Designing a minibinder against a fungal DUF1768 protein

The starting design is a helical minibinder of 73 residues, set against a DUF1768-domain-containing protein from Agaricomycetes incertae sedis.

Target sequence, possibly a single domain: MHSKRWHKGYAMPPSTTQARRDEPLYFYGDSRHPHYEFSNFSPHDVEYHGQIYPTAAHLFEAYKFFTTAPEISERIRQLPKPRDALAEALKSELKDLVRADWHDVRVRVMERVLEMKFTQHQELRQILLSTGGRELVNDSTDDVFWGAGQDGKGHNELGKVLMRLRAKLQYGD

Starting binder sequence: SVGDLDEEERAELRRIAAMVLAAAEGDSSEEAIEAEEEKLEGVSDEELVELIRKMGLDKLSADQLMFLDSVAK

The two are predicted to dock like this:
């Protein structure tokens, strides 16, 4: 189970004068967790080429098959929950249908998917920008690549994607 | 191609594989998972990924599936 409450040790000292708070913002892919909307599992749909993906995770997984096996991308889009989309895309019988460059592009694909999510939902864009310069941390104990891991030594690649997206939206391209 | 996993990624992959094996034997206790982890010492990352793909996708949380996705070929 993830950590209780917000993972912050203390409130920020009143004497901090930076334009942004120094306190990290913790988010997690559980609907009961604060800032759940930053996760790729929140139920914010994403339109891509005229099709609606129920969550960012659905589109992220569908990206694996658009050119190699588009019927699998369509099957993934129609699954009801993001967990089902993730499990479907990982099936052993489908591994050879994943685009050959997936390992090289997966972080850039996450960036594209989350840019669509946060620009297609204006409230999400505003919420992301409101975090200023705070570190954004995916508080997943079970995902040491996309999240912070059990001891905070995880790569936090999902948080890094969001921070890069925030900067892009704040200052333009 | 598959990139090298760091120590924390490899440990997490082994733990997930161990959890899947323990569950297949009907015992999801921490002790059973730790015992399976020890048996998996030296098993390659590719073999661990395939074990999980064939036996365990229905047992993983969304977070664990996202992690597996990041380390799989």
């Amino acid at each position: 189970m993830h950590s209780k409450r917000w993972h912050k040790g203390y409130a920020m000292p009143p004497s901090t004068t930076q334009a942004r708070r120094d306190e990290p913002l913790y988010f997690y892919g559980d609907s009961r967790h604060p800032h759940y909307e930053f996760s790729n599992f929140s139920p914010h749909d994403v339109e891509y080429h005229g099709q609606i993906y129920p969550t960012a995770a659905h589109l992220f997984e569908a990206y694996k098959f658009f050119t190699t096996a588009p019927e699998i991308s369509e099957r993934i889009r129609q699954l009801p929950k993001p967990r089902d989309a993730l499990a479907e895309a990982l099936k052993s019988e489908l591994k050879d249908l994943v685009r050959a460059d997936w390992h090289d592009v997966r972080v850039r694909v996450m960036e594209r998917v989350l840019e669509m999510k946060f620009t297609q939902h204006q409230e999400l864009r505003q919420i992301l920008l409101s975090t200023g310069g705070r570190e954004l941390v995916n508080d997943s104990t079970d995902d040491v690549f996309w999240g912070a891991g059990q001891d905070g030594k995880g790569h936090n690649e999902l948080g890094k994607v969001l921070m890069r997206l925030r900067a892009k939206l704040q200052y333009g391209d | 191609s598959v990139g090298d996993l760091d120590e924390e990624e490899r440990a997490e992959l082994r733990r997930i594989a161990a959890m899947v094996l323990a569950a297949a034997e009907g015992d999801s206790s921490e002790e059973a998972i730790e015992a399976e982890e020890e048996k998996l010492e030296g098993v390659s990352d590719e073999e661990l990924v395939e074990l999980i793909r064939k036996m365990g996708l229905d047992k993983l949380s969304a977070d664990q599936l996202m992690f597996l996705d990041s380390v799989a070929k």

The binder lays helix 4 across a mixed surface that includes the target's F41, L86, L90 and the loop from S140 to W146. Binder helix 3 and the loop after it meet the target between R83 and K95, while helix 1 reaches target D142, V144 and K153. Every structure here is a model, and every outcome comes from computation rather than from a measured affinity.

1. Problem: What does L57->K do in the binder loop between helices 3 and 4? Solution: It is predicted to diminish binding greatly. In the starting design, binder L57 rests against target L90 and makes a backbone hydrogen bond to target R83. With lysine, the model finds no reliable placement for the binder. A positive charge may be a poor match for this nonpolar contact, although no new contacts can be read to confirm that.

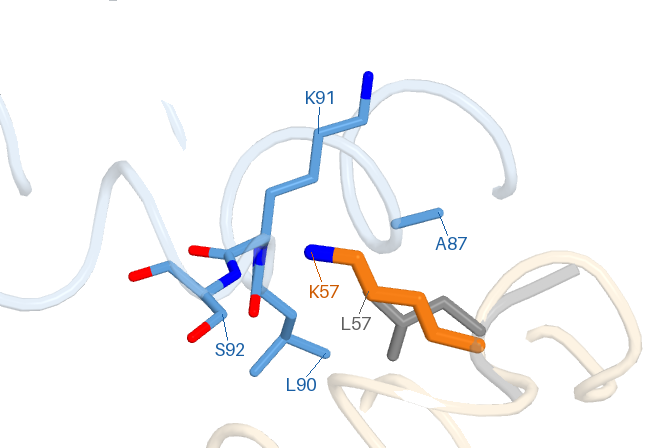
L57->K, overlaid on the earlier pose near target A87, L90, K91 and S92, with the old side chain gray, the new one orange and target residues blue. Only one of the repeated predictions is pictured each time, with dashes for its possible hydrogen bonds; some don't hold up in repeat predictions, and the text doesn't count them.

2. Problem: How does the binder fare with L57->I in the same loop and K73->D at its C-terminus? Solution: The pair is predicted to be very harmful. Binder K73 only grazes target H103 beforehand, and the variant again has no dependable pose. Isoleucine stays nonpolar but branches closer to the backbone, so it may fit target L90 differently. The terminal charge reversal could also matter, and the two effects cannot be separated.

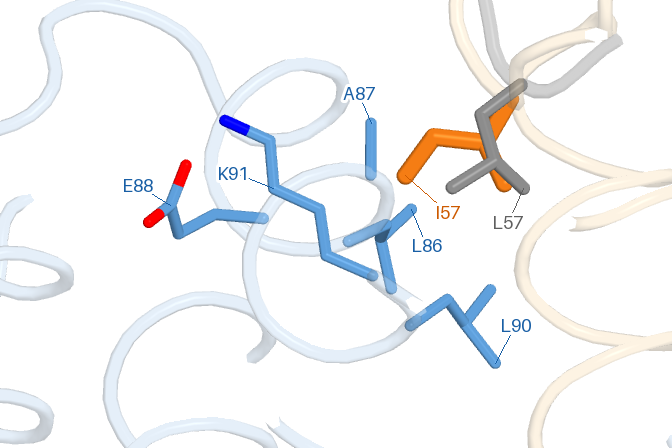
L57->I, overlaid on the earlier pose beside target L86, A87, L90 and K91.

3. Problem: What follows from D63->E, early in binder helix 4? Solution: Predicted binding falls sharply. Binder D63 hydrogen-bonds to target Y28 and S140 and also lies against the Y28 side chain. Glutamate keeps the charge but adds a methylene group, and the docking becomes uncertain. The likely lesson is that these hydrogen bonds need the acid at a particular distance from the helix.

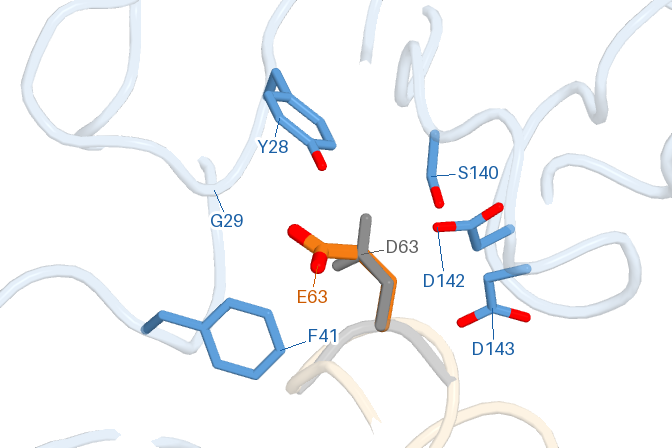
D63->E, overlaid on the earlier pose among target Y28, F41, S140 and D142.

4. Problem: What is the effect of F67->G, midway along helix 4? Solution: This replacement is predicted to be very harmful. The binder's phenyl ring lies on target D143 and V144, whereas glycine merely brushes target D142 and D143. Binder D63 also loses its hydrogen bond to target Y28, and binder M66 leaves target F41. Removing the ring, and adding a residue that favors helices poorly, probably unsettles this whole stretch.

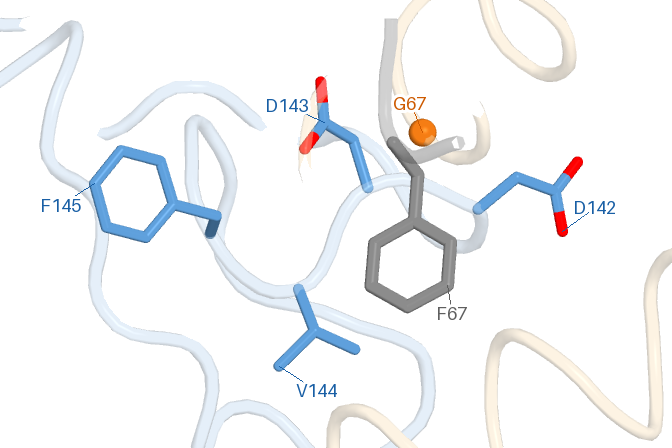
F67->G beside target D142, D143, V144 and F145.

5. Problem: How does K73->N change things at the binder's last residue? Solution: It is predicted to boost binding, and the variant becomes the running best. Where lysine hardly reaches target H103, asparagine settles against target V98 and W102. A compact, neutral amide may sit on this patch more readily than a charged side chain does.

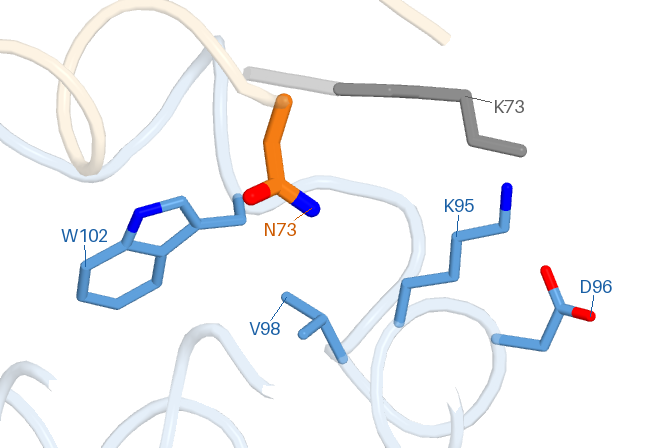
K73->N near target K95, D96, V98 and W102.

6. Problem: With N73 carried forward, what does S70->A do late in helix 4? Solution: Binding is predicted to diminish, so S70 stays. Both serine and alanine make a backbone hydrogen bond to target R106 and touch target F145. The hydroxyl seems to matter, but the contacts do not show why.

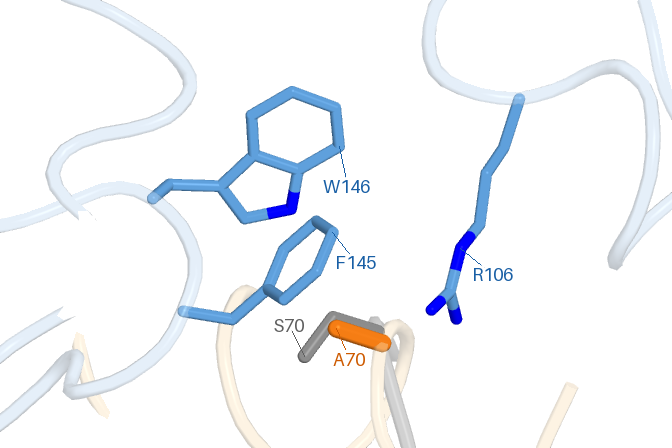
S70->A next to target R106, F145 and W146.

7. Problem: What comes of combining A62->G and D69->S in helix 4? Solution: Together they are predicted to be harmless but no improvement, and neither is kept. Binder A62 sits against target F41, while glycine only skims target F41 and L86. Binder D69 forms a salt bridge with target K64 close to the like charge of target E61, and serine hydrogen-bonds to both. Elsewhere, binder E50 gains a hydrogen bond to target S92, binder D63 meets target D142, and binder L57 loses its bond to target R83. The gains and losses may roughly cancel.

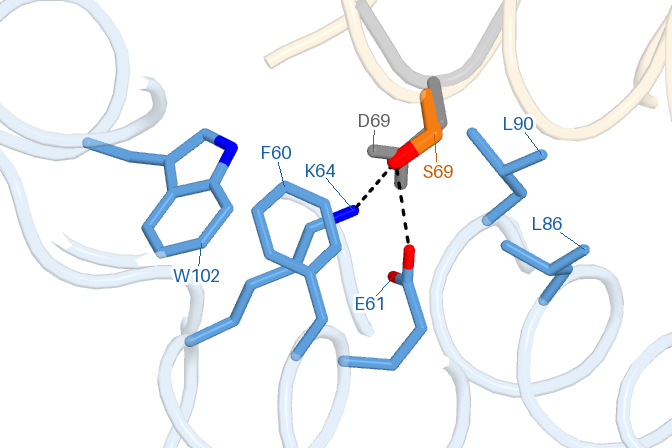
D69->S among target F60, E61, K64, L90 and W102.

8. Problem: What does A62->G do alone? Solution: Predicted binding is essentially unchanged, and the running best stands. Contact with target F41 again fades, and the backbone bond from binder L57 to target R83 again disappears. Both appear dispensable here. The comparison also suggests that serine at binder position 69 is about as suitable as aspartate.

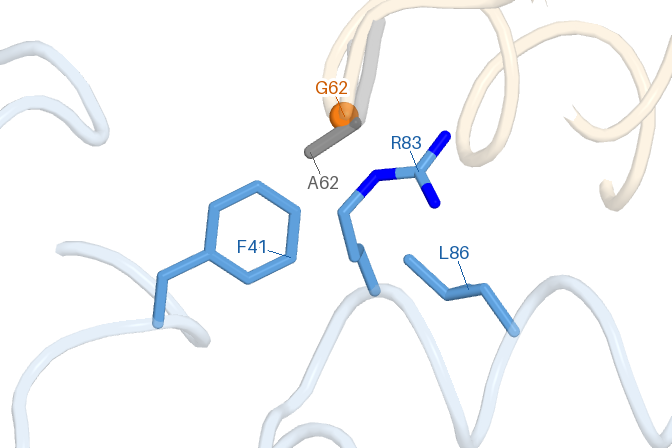
A62->G near target F41, R83 and L86.

9. Problem: How do R53->Y in helix 3 and L57->Q in the following loop perform? Solution: They are predicted to diminish binding severely. Binder R53 hydrogen-bonds to the backbone of target L90 and lies along target S92 and K95, but tyrosine only rests on L90. Glutamine still touches target L90 and bonds to the backbone of target A87 and L90, while binder L68 loses its contact with L90. The new hydrogen bonds apparently cannot make up for the original arrangement. Either replacement could be responsible, though every variant lacking L57 has fared badly.

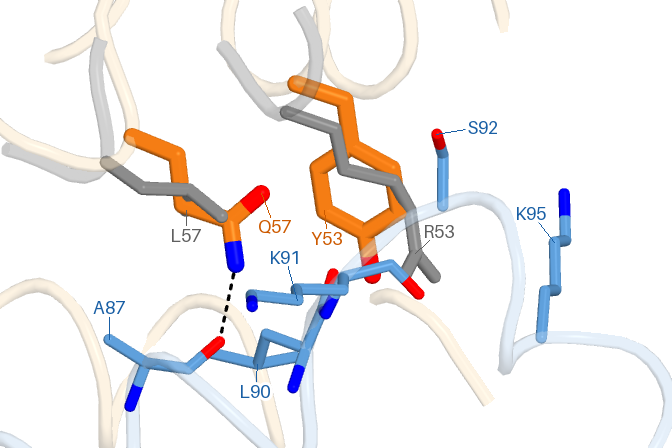
R53->Y and L57->Q beside target A87, L90, K91, S92 and K95.

10. Problem: What happens with E8->R in binder helix 1? Solution: The replacement is predicted to be neutral and is not carried forward. Binder E8 lies against target K153. Arginine keeps that contact, reaches target V144 and forms a salt bridge with target D151, but it also brings positive charge close to K153. Attraction and repulsion plausibly offset each other.

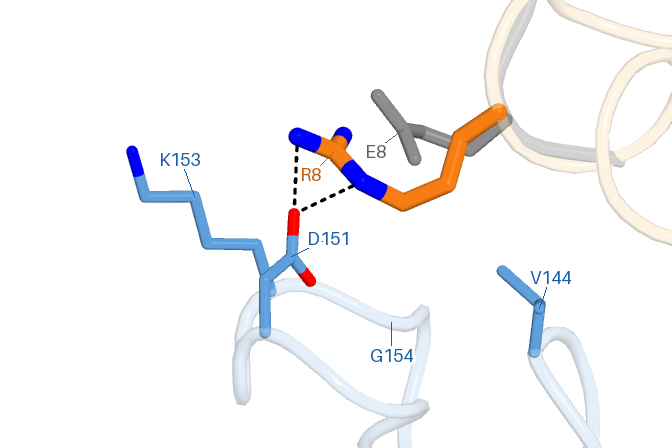
E8->R near target V144, D151 and K153.

11. Problem: What does R15->L do farther along helix 1? Solution: It is predicted to be harmless, with no gain, so R15 remains. Neither side chain holds a lasting contact with the target, and the only other difference is that binder E8 comes near the like charge of target D151. This position seems to lie outside the working interface.

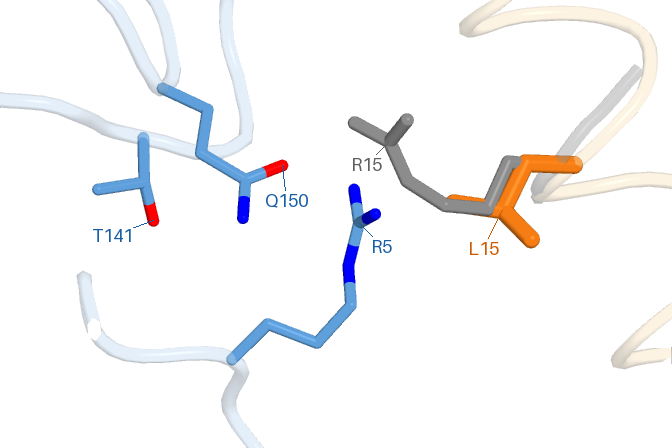
R15->L with target R5, T141 and Q150.

12. Problem: What results from E8->D in helix 1 together with F67->N in helix 4? Solution: The combination is predicted to be harmful. The shorter acid gives up the contact with target K153 and sits near negatively charged target D151. Asparagine touches target D142 and D143 and hydrogen-bonds to the backbone of target V144, but it offers no broad nonpolar face. Losing the ring is a plausible cause, in line with F67->G, though the aspartate may share the blame.

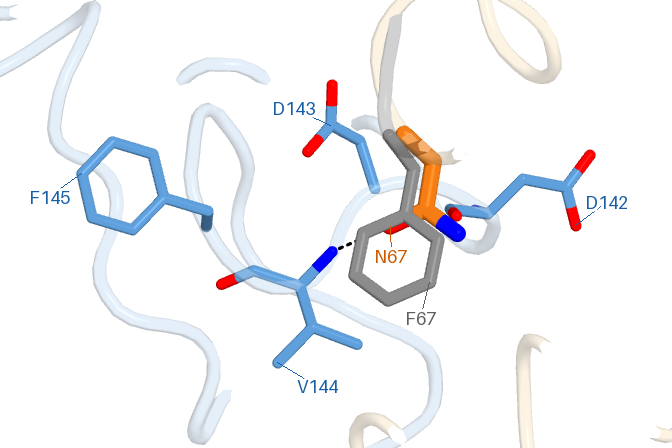
F67->N against target D142, D143, V144 and F145.

13. Problem: How does the binder respond to E12->Q in helix 1 and L68->I in helix 4? Solution: The pair is predicted to be helpful, giving a new running best that also retains N73. Binder E12 places a negative charge beside target D142. Glutamine removes that charge, keeps the contacts with target D142 and V144, and adds a hydrogen bond to the D142 backbone. Isoleucine rests on target L90 as leucine does. In addition, binder Q64 bonds to target D142, binder A62 meets target R83 and binder M66 reaches target F60, while binder D69 leaves target L90. Relief of repulsion is an appealing explanation, but neither replacement is tested alone.

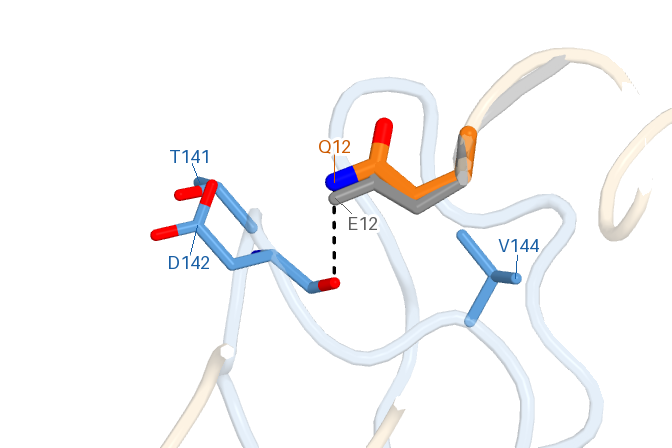
E12->Q beside target T141, D142 and V144.

14. Problem: What is the result of A72->F at the end of helix 4? Solution: Predicted binding weakens, and the running best keeps A72. Alanine lightly touches target L90, but the larger ring finds no consistent partner. Binder N73 shifts from target W102 to H103, and binder S1 loses its backbone bond to target H103, although binder D58 gains one to target R83. The bulk may displace the binder's tail without filling any pocket.

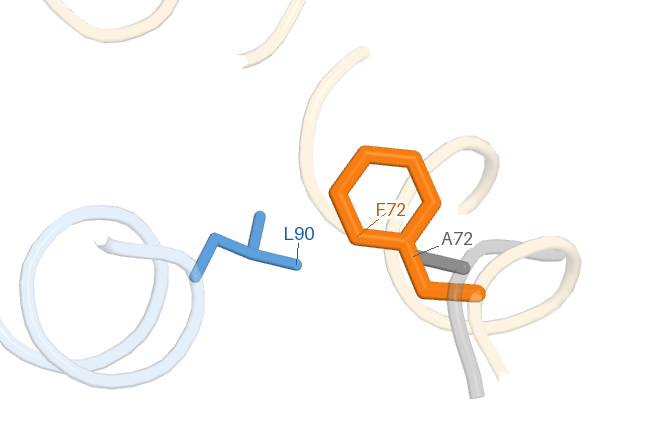
A72->F near target L90.

15. Problem: What does D69->Y do in helix 4? Solution: It is predicted to diminish binding greatly and is not kept. Tyrosine lies against target K64, A89 and L90 and hydrogen-bonds to the A89 backbone, but the salt bridge to K64 is gone. Binder S1 again loses its bond to target H103, and binder D58 again gains one to target R83. Since serine is tolerated here, the lost charge is unlikely to be the whole explanation. The ring more probably fits poorly in a site suited to small polar groups.

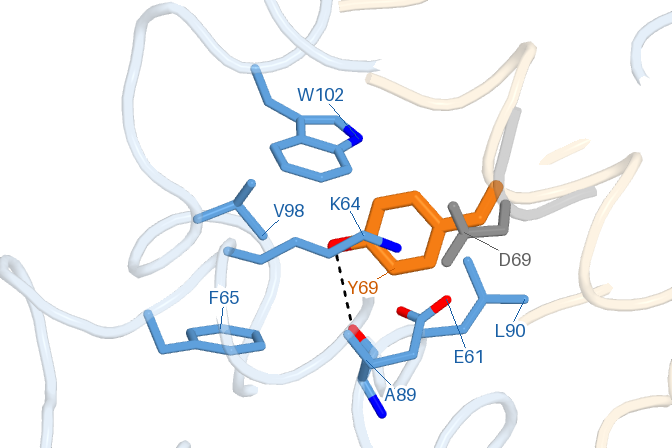
D69->Y among target E61, K64, A89, L90 and W102.

The best design overall comes from variant 13 and carries E12->Q, L68->I and K73->N. It is predicted to bind far better than the start, with a confidently modelled interface.

Final binder sequence: SVGDLDEEERAQLRRIAAMVLAAAEGDSSEEAIEAEEEKLEGVSDEELVELIRKMGLDKLSADQLMFIDSVAN

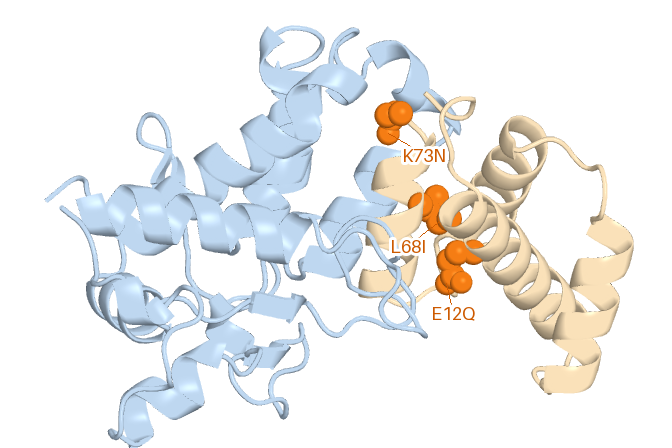
The final complex, with the target pale blue, the binder pale orange and the side chains that differ from the start as orange spheres.

The predictions favor a binder that anchors helix 4 with a short acid at position 63, facing target Y28 and S140, and an aromatic ring at 67, covering target D143 to F145. Binder L65 and M66 supply nonpolar packing around target L86, though neither is varied. Near target L90, the models prefer leucine at binder position 57 and accept leucine or isoleucine at 68, with R53 alongside in the best design. They favor a small polar residue at 69 facing target E61 and K64, serine at 70, and asparagine at 73 against target V98 and W102. A neutral amide at 12 appears to suit target D142, on the evidence of a paired replacement. Binder positions 8, 15 and 62 tolerate some change without predicted gain. The predictions argue against lengthening D63, removing the F67 ring, replacing L57, or adding aromatic bulk at 69 or 72.